Substitutions in an antibody Fv against a Lar family restriction alleviation protein from Serratia

Target sequence: MATELRPCRVCRRNDELLIIKTAAYVTVFCDRCGSSLSNTGIKPATKEEAIAAWNKLTRDEPREDA

Starting Fv, numbered sequentially along each chain: VH: QVQLQESGPGLVKPSETLSLTCTVSGGLILSPLFSWGWIRQPPGKGLEWIGSIDHGGGTNYNPSLKSRVTISVDTSKNQFSLKMNSMTAADTAVYYCARENNPIERVSKGQWTYFILYWGQGTLVTVSS VL: QSALTQPPSVSGAPGQRVAISCTGSSANIGGGYAAHWYQQLPRTAPKLLIYGNDERPSGVPDRFSGSQSGTSASLVITGLQPEDEADYFCQSYDNSLNAAVFGTGTKVTVL

Computed backbone of the complex, before any changes:
Amino acid sequence: MATELRPCRVCRRNDELLIIKTAAYVTVFCDRCGSSLSNTGIKPATKEEAIAAWNKLTRDEPREDA
Amino acid sequence: QVQLQESGPGLVKPSETLSLTCTVSGGLILSPLFSWGWIRQPPGKGLEWIGSIDHGGGTNYNPSLKSRVTISVDTSKNQFSLKMNSMTAADTAVYYCARENNPIERVSKGQWTYFILYWGQGTLVTVSS
Amino acid sequence: QSALTQPPSVSGAPGQRVAISCTGSSANIGGGYAAHWYQQLPRTAPKLLIYGNDERPSGVPDRFSGSQSGTSASLVITGLQPEDEADYFCQSYDNSLNAAVFGTGTKVTVL
Repeated sequence: MATELRPCRVCRRNDELLIIKTAAYVTVFCDRCGSSLSNTGIKPATKEEAIAAWNKLTRDEPREDA
Repeated sequence: QVQLQESGPGLVKPSETLSLTCTVSGGLILSPLFSWGWIRQPPGKGLEWIGSIDHGGGTNYNPSLKSRVTISVDTSKNQFSLKMNSMTAADTAVYYCARENNPIERVSKGQWTYFILYWGQGTLVTVSS
Repeated sequence: QSALTQPPSVSGAPGQRVAISCTGSSANIGGGYAAHWYQQLPRTAPKLLIYGNDERPSGVPDRFSGSQSGTSASLVITGLQPEDEADYFCQSYDNSLNAAVFGTGTKVTVL
């Protein structure tokens, strides 16, 4: 199963998501509203780990209808 | 509005250590979007990327220079620095500091970008006895 | 694969077209890492000219264009002007080195 990024938890869009590779870690950033995985203190080592961590944040919230 | 200014000695003796500082104004060294880097250019020659430091202190170095280069950041002064050991005449160059846009994949396009929009004015460092 | 290869020089008369090649590898340009281009006028810092293979920053004339195919990129200058006489560098990210890599540089001479 291909893992896709879930929509941003704040703006509910997925068309401006960035994957950012720093020297130390990979993170996900919403270019529309500035929400970022790095604000949570999680420092994934890979793109795949960053996607999984981002998607887990959405899974832990109550589901909302669009 | 981001401005970068190099400072340090213009003359270094062979075998000594170069120490340069870049002062950042108009922005803070805190965003995951950017790294802070050093690039050099020997007179009449091409550009050579030396290395960079991210907002959390993680570093990447040009493999050919890694053994003698250290880049550091002082967030309280909004500065980052280059140390290069064991200088020789071959290290004579203009040294630029820069704000680099970290490798970024815009997911909708599947393309990675990593470029430099803001450069310092450069400072000539001459290695001479 | 530590540098991108460019021709050392190209030349053209005013109004002519010149093209500059930038040859990389599957670790950089060919691996989805976009090519970027810088213009360096004499005694000045490089200036970003093209990013993301083909995008122009605000203020760059449309006579400058970029493209990418395979492991190579190209900068084209049409309507060559005397002020275009400068050094041009391509740049990408090399995933195998975890590093920025610059091209060898091309001097454009306006005849």

All structures and outcomes here are computed predictions, untested by experiment.

1. As far as binding the target went, VH I104V in CDR-H3 was predicted to be about neutral. Ile104 had rested against target Leu18 and Ile20, and valine reached the same pair, while neighbouring VH Pro103 gained contact with target Lys21. The shorter branched side chain apparently served this hydrophobic patch about as well. The starting design remained the template, the sequence on which the next substitution was made.

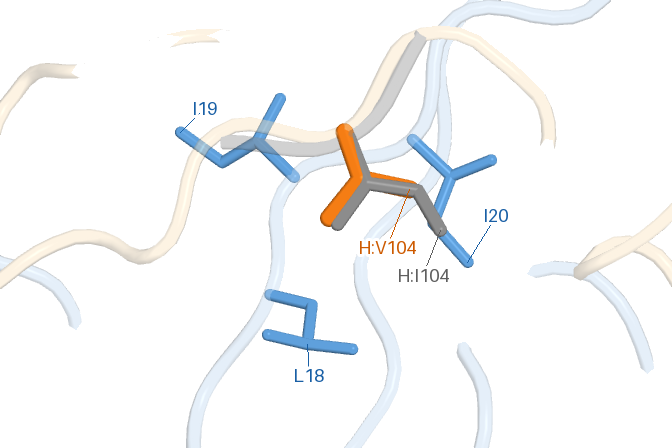
VH I104V beside target Leu18, Ile19 and Ile20, with the old side chain gray, the new one orange and the target's residues blue. Only one of the repeated predictions is pictured each time, with dashes for its possible hydrogen bonds; some don't hold up in repeat predictions, and the text doesn't count them.

2. When the binder took on VH P32I in CDR-H1, its predicted engagement with the target was enhanced. Proline had only grazed the surface, whereas isoleucine settled against target Ile20, Thr27 and Phe29. VH Leu33 lost contact with target Ile20, and VH Asp54 lost its hydrogen bond and packing with target Thr22, but the new, largely nonpolar contacts seemed to outweigh that. P32I entered the template.

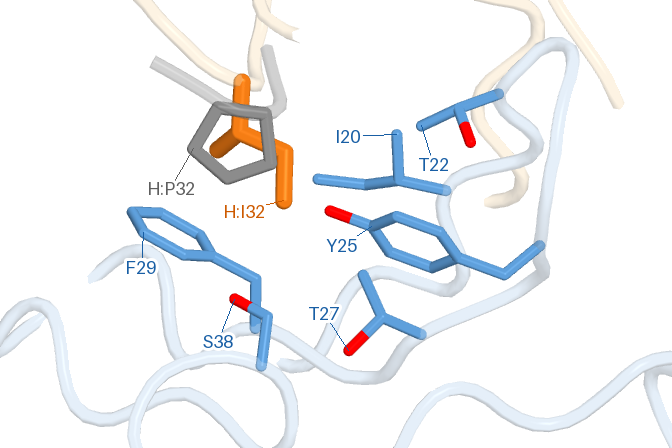
VH P32I among target Ile20, Thr22, Tyr25, Thr27, Phe29 and Ser38.

3. Next came VH R106Y in CDR-H3, and the prediction was reduced binding. Arg106 had formed salt bridges with target Glu16 and Asp31 while lying against target Leu18. Tyrosine kept only the Leu18 contact. An uncharged ring cannot form a salt bridge with an acidic side chain, which probably explained the loss. The template kept arginine.

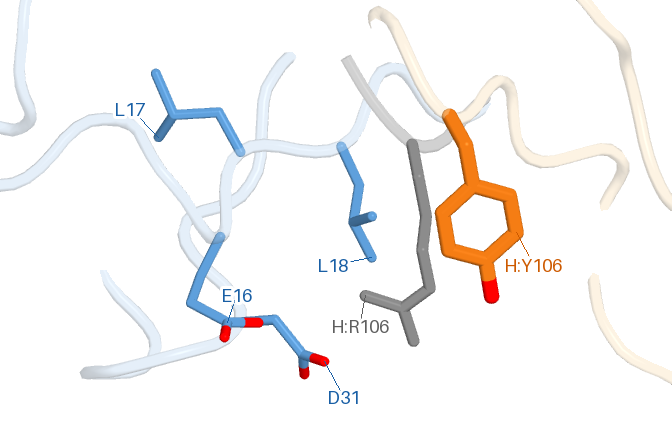
VH R106Y near target Glu16, Leu18 and Asp31.

4. VH R106F, at the same position, pushed predicted binding sharply downward. Phenylalanine has neither the charge that paired with target Glu16 and Asp31 nor the polar hydroxyl of tyrosine, so it may have suited this acidic site even less. No reliable bound arrangement emerged, however, so its contacts could not be assessed. The template was unchanged.

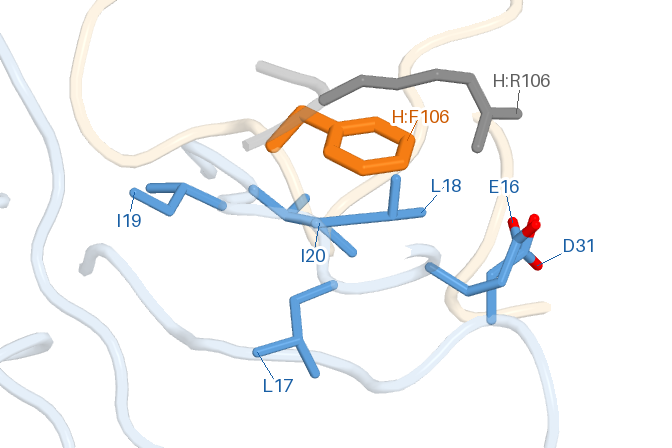
VH R106F laid onto the earlier design's pose, near target Glu16, Leu18 and Asp31.

5. Per the model, binding after VH L33H in CDR-H1 moved neither clearly up nor down relative to the template. Histidine preserved leucine's contact with target Phe29 and added a hydrogen bond to target Asp31. A polar group must shed water to form such a bond, and that cost may have cancelled the gain. The substitution was not carried forward.

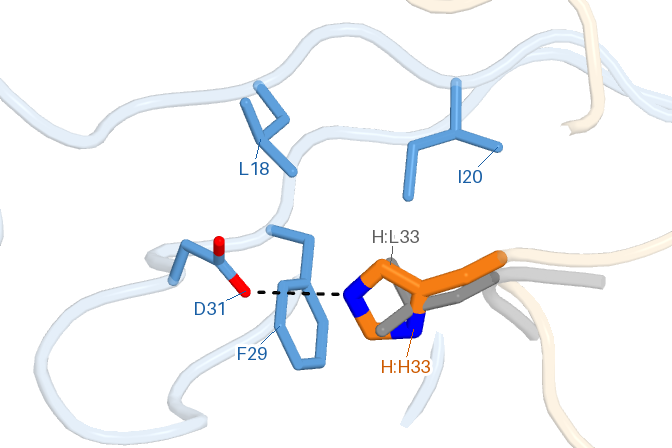
VH L33H with target Leu18, Ile20, Phe29 and Asp31.

6. With VH G58V in CDR-H2, computed affinity decreased relative to the template. Glycine had scarcely reached target Ala23, and valine made firmer contact with it, but VL Asn98 lost a hydrogen bond to target Lys21. Glycine allows backbone shapes that valine resists, so the substitution may have disturbed the fit beyond its own site. The template retained glycine.

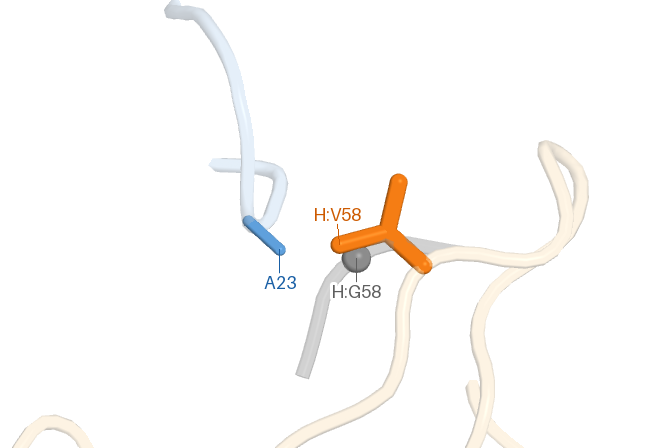
VH G58V next to target Ala23.

7. For binding to the target, VH N102W in CDR-H3 was predicted to be severely detrimental. Asn102 had sat against target Ile20, but the tryptophan variant could not be placed on the target with confidence. The large indole ring may simply have lacked room, although there were no dependable contacts to confirm this. Asparagine stayed in the template.

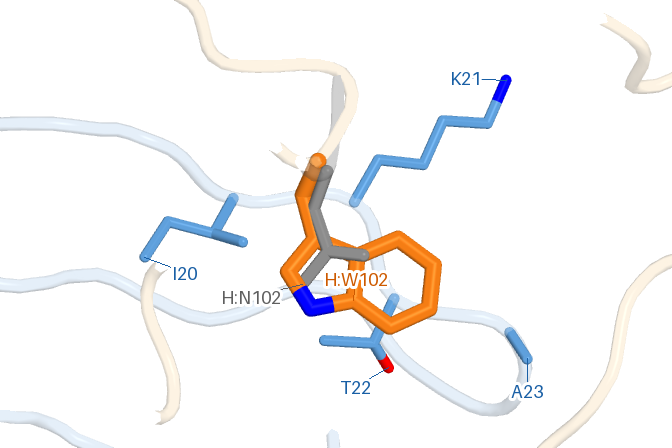
VH N102W alongside target Ile20, Lys21, Thr22 and Ala23.

8. Once the binder carried VH H55N in CDR-H2, its modelled engagement was roughly preserved. His55 had hydrogen-bonded to target Tyr25, whereas asparagine found no lasting partner on the target. Meanwhile VH Ile32 came into contact with that tyrosine. Either the hydrogen bond was worth little or the new packing made up for it. This step left the template as it was.

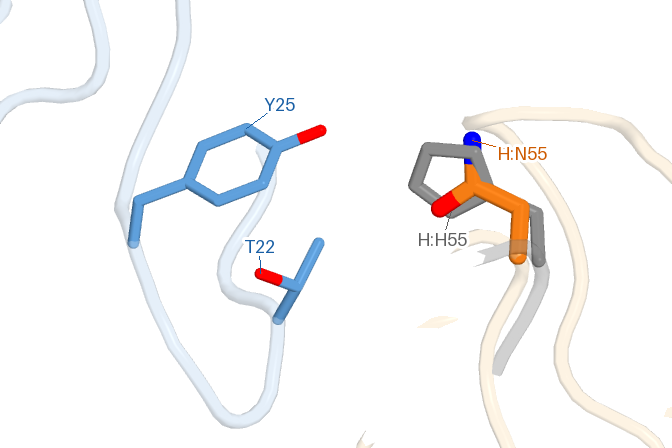
VH H55N near target Thr22 and Tyr25.

9. This step tried VH L33F in CDR-H1, and the predicted call was enhanced binding. Leucine had leaned on target Phe29 alone, while phenylalanine spanned target Ile20 and Phe29. Elsewhere, VH Val107 gained contact with target Leu18, VH Ile32 let go of target Phe29, and VH Asn102 eased off target Ile20. A broad nonpolar ring plausibly covered this patch better than leucine or the more polar histidine had. L33F joined the template.

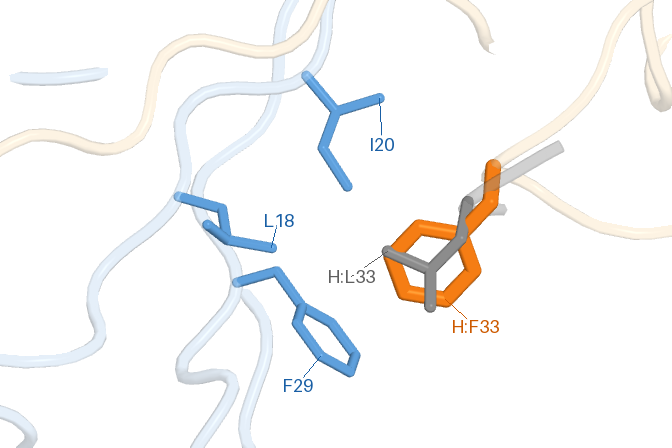
VH L33F beside target Leu18, Ile20 and Phe29.

10. VH N102E in CDR-H3 pushed modelled binding downward. In this template, asparagine only brushed target Ile20, Lys21 and Thr22. Glutamate pressed against target Ile20 and Thr22, and VH His55 also gained contact with that threonine, but VL Tyr93 lost its hydrogen bond to target Lys21. That loss, or the cost of placing a charge against a hydrophobic residue, may have outweighed the added packing. The substitution was dropped.

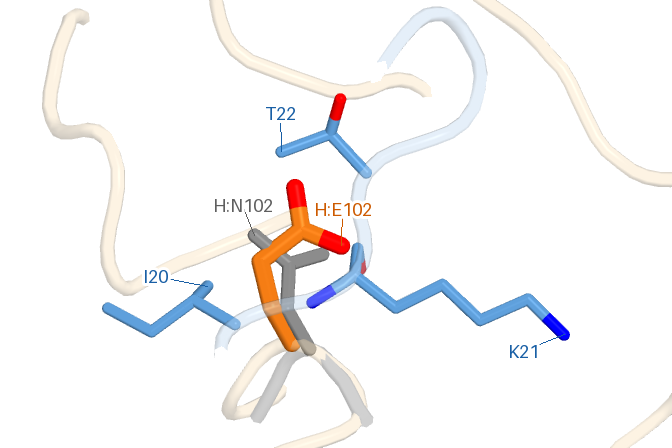
VH N102E with target Ile20, Lys21 and Thr22.

11. According to the model, binding after VH G56I in CDR-H2 moved upward. Glycine had made no consistent contact, but isoleucine reached target Ala24, Tyr25 and Lys43, and VH Asp54 gained a hydrogen bond to the backbone of target Ala24. VL Asn95 lost its hydrogen bond to target Lys21, yet covering more of this loop surface apparently repaid the loss. The variant became the template.

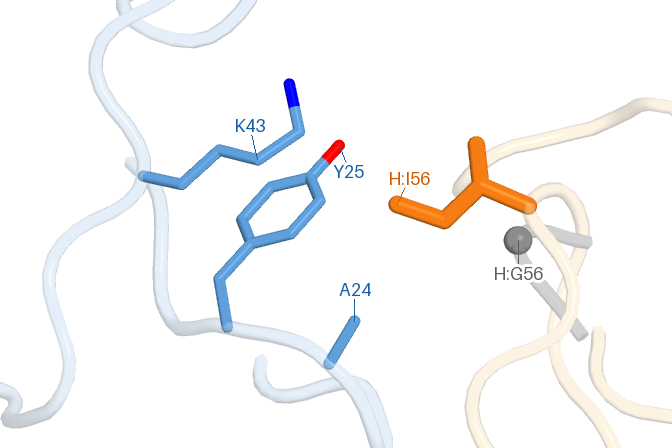
VH G56I among target Ala24, Tyr25 and Lys43.

12. For the variant VH W112Y in CDR-H3, predicted affinity fell below that of the template. Tryptophan had lain against target Ile19, while the smaller tyrosine only skimmed target Ile19 and Lys47. VL Tyr93 also lost its hydrogen bond to target Lys21. New contacts from VH Asn102 to target Thr22 and from VH Glu105 to target Ile19 did not compensate, suggesting that the larger ring's reach mattered. Tryptophan was retained.

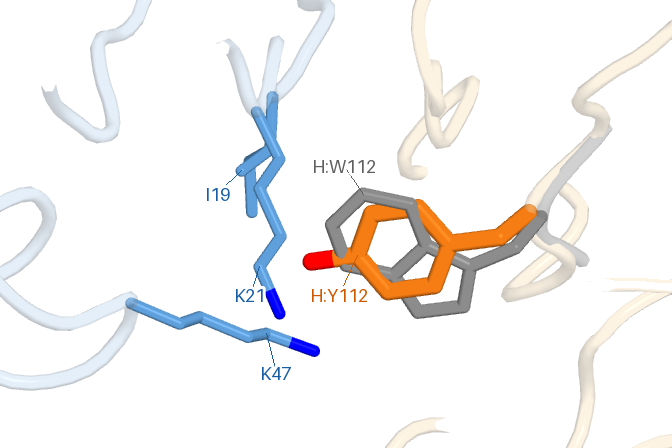
VH W112Y near target Ile19, Lys21 and Lys47.

13. As far as predicted binding went, VH H55D in CDR-H2 was beneficial. Like histidine in this template, aspartate both hydrogen-bonded to target Tyr25 and rested against it. VH Ile32 regained contact with target Phe29, and VH Val107 lost contact with target Leu18. The contacts alone did not explain the gain, though a carboxylate may accept a stronger hydrogen bond from tyrosine than histidine or asparagine can. H55D was carried into the template.

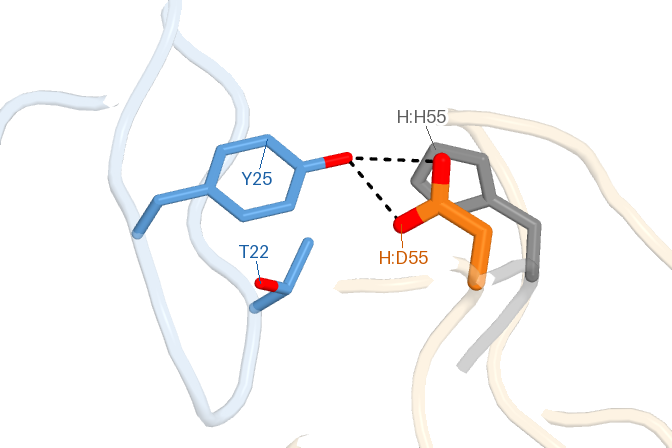
VH H55D beside target Thr22 and Tyr25.

14. When the binder took on VH D54Y in CDR-H2, its expected engagement was greatly impaired. By this step, Asp54 lay against target Thr22 and hydrogen-bonded both to it and to the backbone of target Ala23 and Ala24. Tyrosine touched target Thr22 and Ala23 but made none of those bonds, and VH Asp55 lost its packing against target Tyr25. Bulk seemed a poor replacement for a compact hydrogen-bond network. The template kept aspartate.

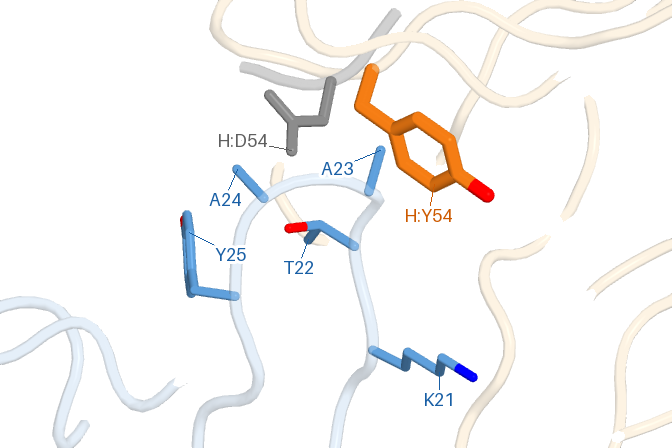
VH D54Y along the target stretch from Lys21 to Tyr25.

15. The next substitution was VH F33Y in CDR-H1, and the prediction was much weaker binding. Tyrosine met target Ile20 and Phe29 as phenylalanine had, and VH Asn102 gained contact with target Thr22, so the contacts gave no clear reason for the drop. One possibility is that the added hydroxyl was crowded, or buried without a good partner. Phenylalanine stayed.

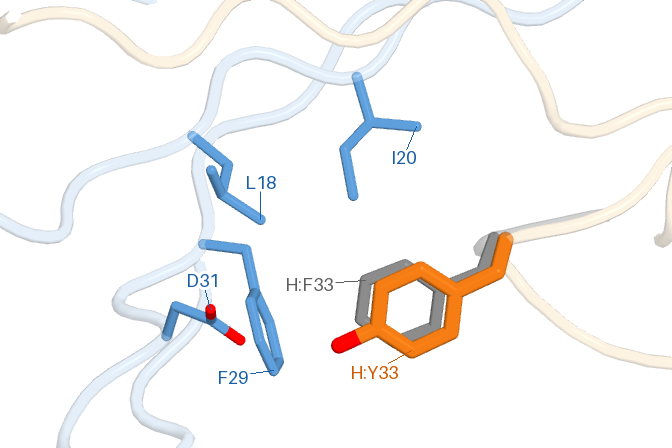
VH F33Y with target Leu18, Ile20, Phe29 and Asp31.

16. VH F33P, at the same site, drove computed binding steeply downward. Where phenylalanine had covered target Ile20 and Phe29, proline hardly reached Ile20, and neighbouring VH Ile32 lost its own contact with that residue. VH Asn102 again picked up target Thr22. Removing the aromatic ring probably uncovered the hydrophobic patch, and proline's rigid backbone may also have reshaped the loop. The template was unchanged.

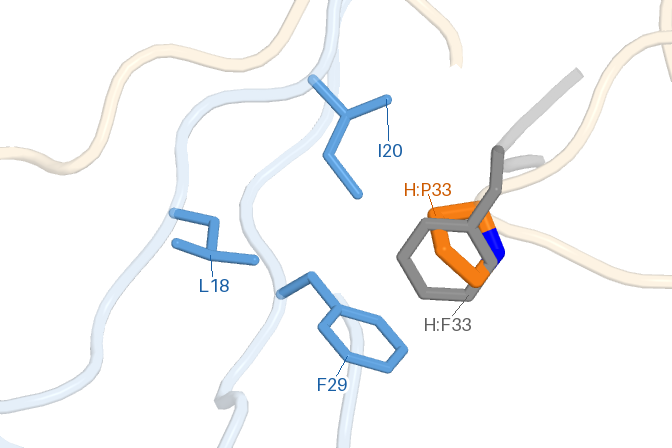
VH F33P near target Leu18, Ile20 and Phe29.

17. Per the model, binding after VH I32P, which restored the original CDR-H1 residue, stayed about level. Isoleucine had contacted target Ile20 and Phe29, and proline contacted target Ile20 and Thr27. In addition, VH Phe33, Asp54 and Asn102 gained contacts with target Leu18, Ala23 and Thr22, respectively. The advantage of isoleucine in step 2 thus appeared to depend on context, perhaps because VH Phe33 now covered the same patch. The template kept isoleucine.

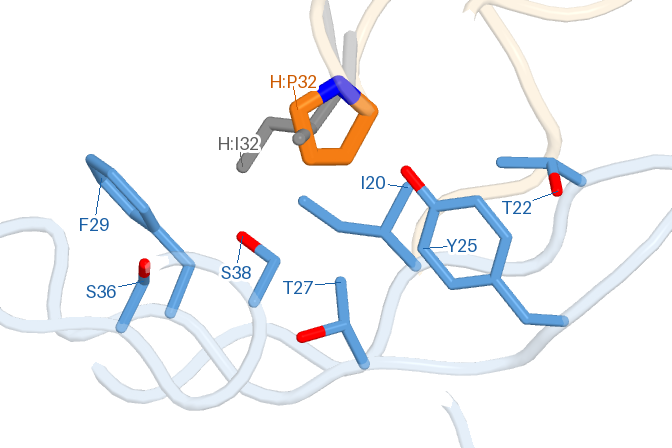
VH I32P among target residues including Ile20, Thr27 and Phe29.

18. With VH R106L in CDR-H3, modelled affinity dropped far below that of the template. Leucine maintained the contact with target Leu18 but gave up the salt bridges to target Glu16 and Asp31. Every uncharged replacement tried here, aromatic or aliphatic, had fared worse than arginine, pointing to the positive charge as the likely requirement. Arginine remained.

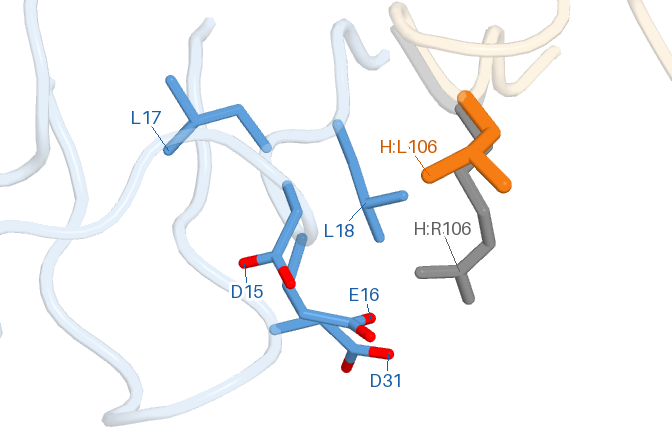
VH R106L beside target Asp15, Glu16, Leu18 and Asp31.

The best design was the template reached at step 13, carrying VH P32I, L33F, H55D and G56I with VL unchanged. It was predicted to bind far better than the starting Fv, and its interface was modelled with confidence.

Final design: VH: QVQLQESGPGLVKPSETLSLTCTVSGGLILSIFFSWGWIRQPPGKGLEWIGSIDDIGGTNYNPSLKSRVTISVDTSKNQFSLKMNSMTAADTAVYYCARENNPIERVSKGQWTYFILYWGQGTLVTVSS VL: QSALTQPPSVSGAPGQRVAISCTGSSANIGGGYAAHWYQQLPRTAPKLLIYGNDERPSGVPDRFSGSQSGTSASLVITGLQPEDEADYFCQSYDNSLNAAVFGTGTKVTVL

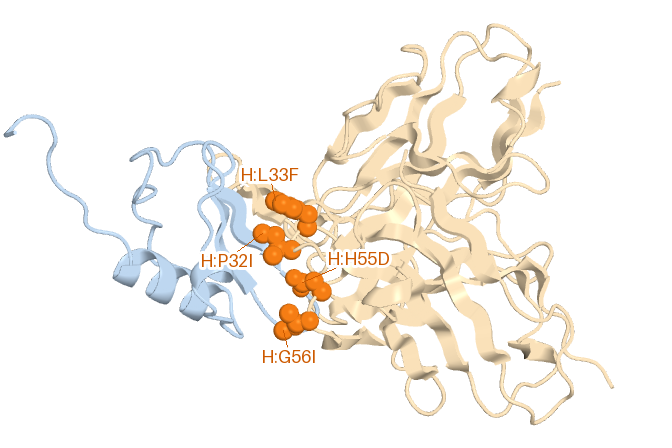
The whole final complex, with the target pale blue, the binder pale orange and the side chains that differ from the start shown as orange spheres.

Overall, the predictions favored a binder whose CDR-H3 ran along the target strand from Leu17 to Lys21, held by backbone hydrogen bonds from VH Pro103, Glu105 and Val107. On that frame they favored arginine at VH 106, paired with target Glu16 and Asp31, and tryptophan at VH 112, against target Ile19 and Lys21. Either isoleucine or valine served at VH 104. The salt bridge from VH Glu105 to target Lys47 and the hydrogen bond from VL Tyr93 to target Lys21 also belonged to the final interface, although neither binder position was varied.

In CDR-H1, the predictions favored nonpolar cover for target Ile20 and Phe29, best supplied by phenylalanine at VH 33. In the final setting, isoleucine and proline did about equally well at VH 32. In CDR-H2, they favored aspartates at VH 54 and 55, hydrogen-bonding to the target loop from Thr22 to Tyr25, and a hydrophobic isoleucine at VH 56 against target Ala24, Tyr25 and Lys43.

The predictions argued against uncharged residues at VH 106, tyrosine or proline at VH 33, tyrosine at VH 54 or 112, tryptophan or glutamate at VH 102, and valine at VH 58. Extra contact alone did not ensure better predicted binding: the favored designs added nonpolar cover where the target could accept it, while keeping the salt bridges and the hydrogen bonds to the target's backbone.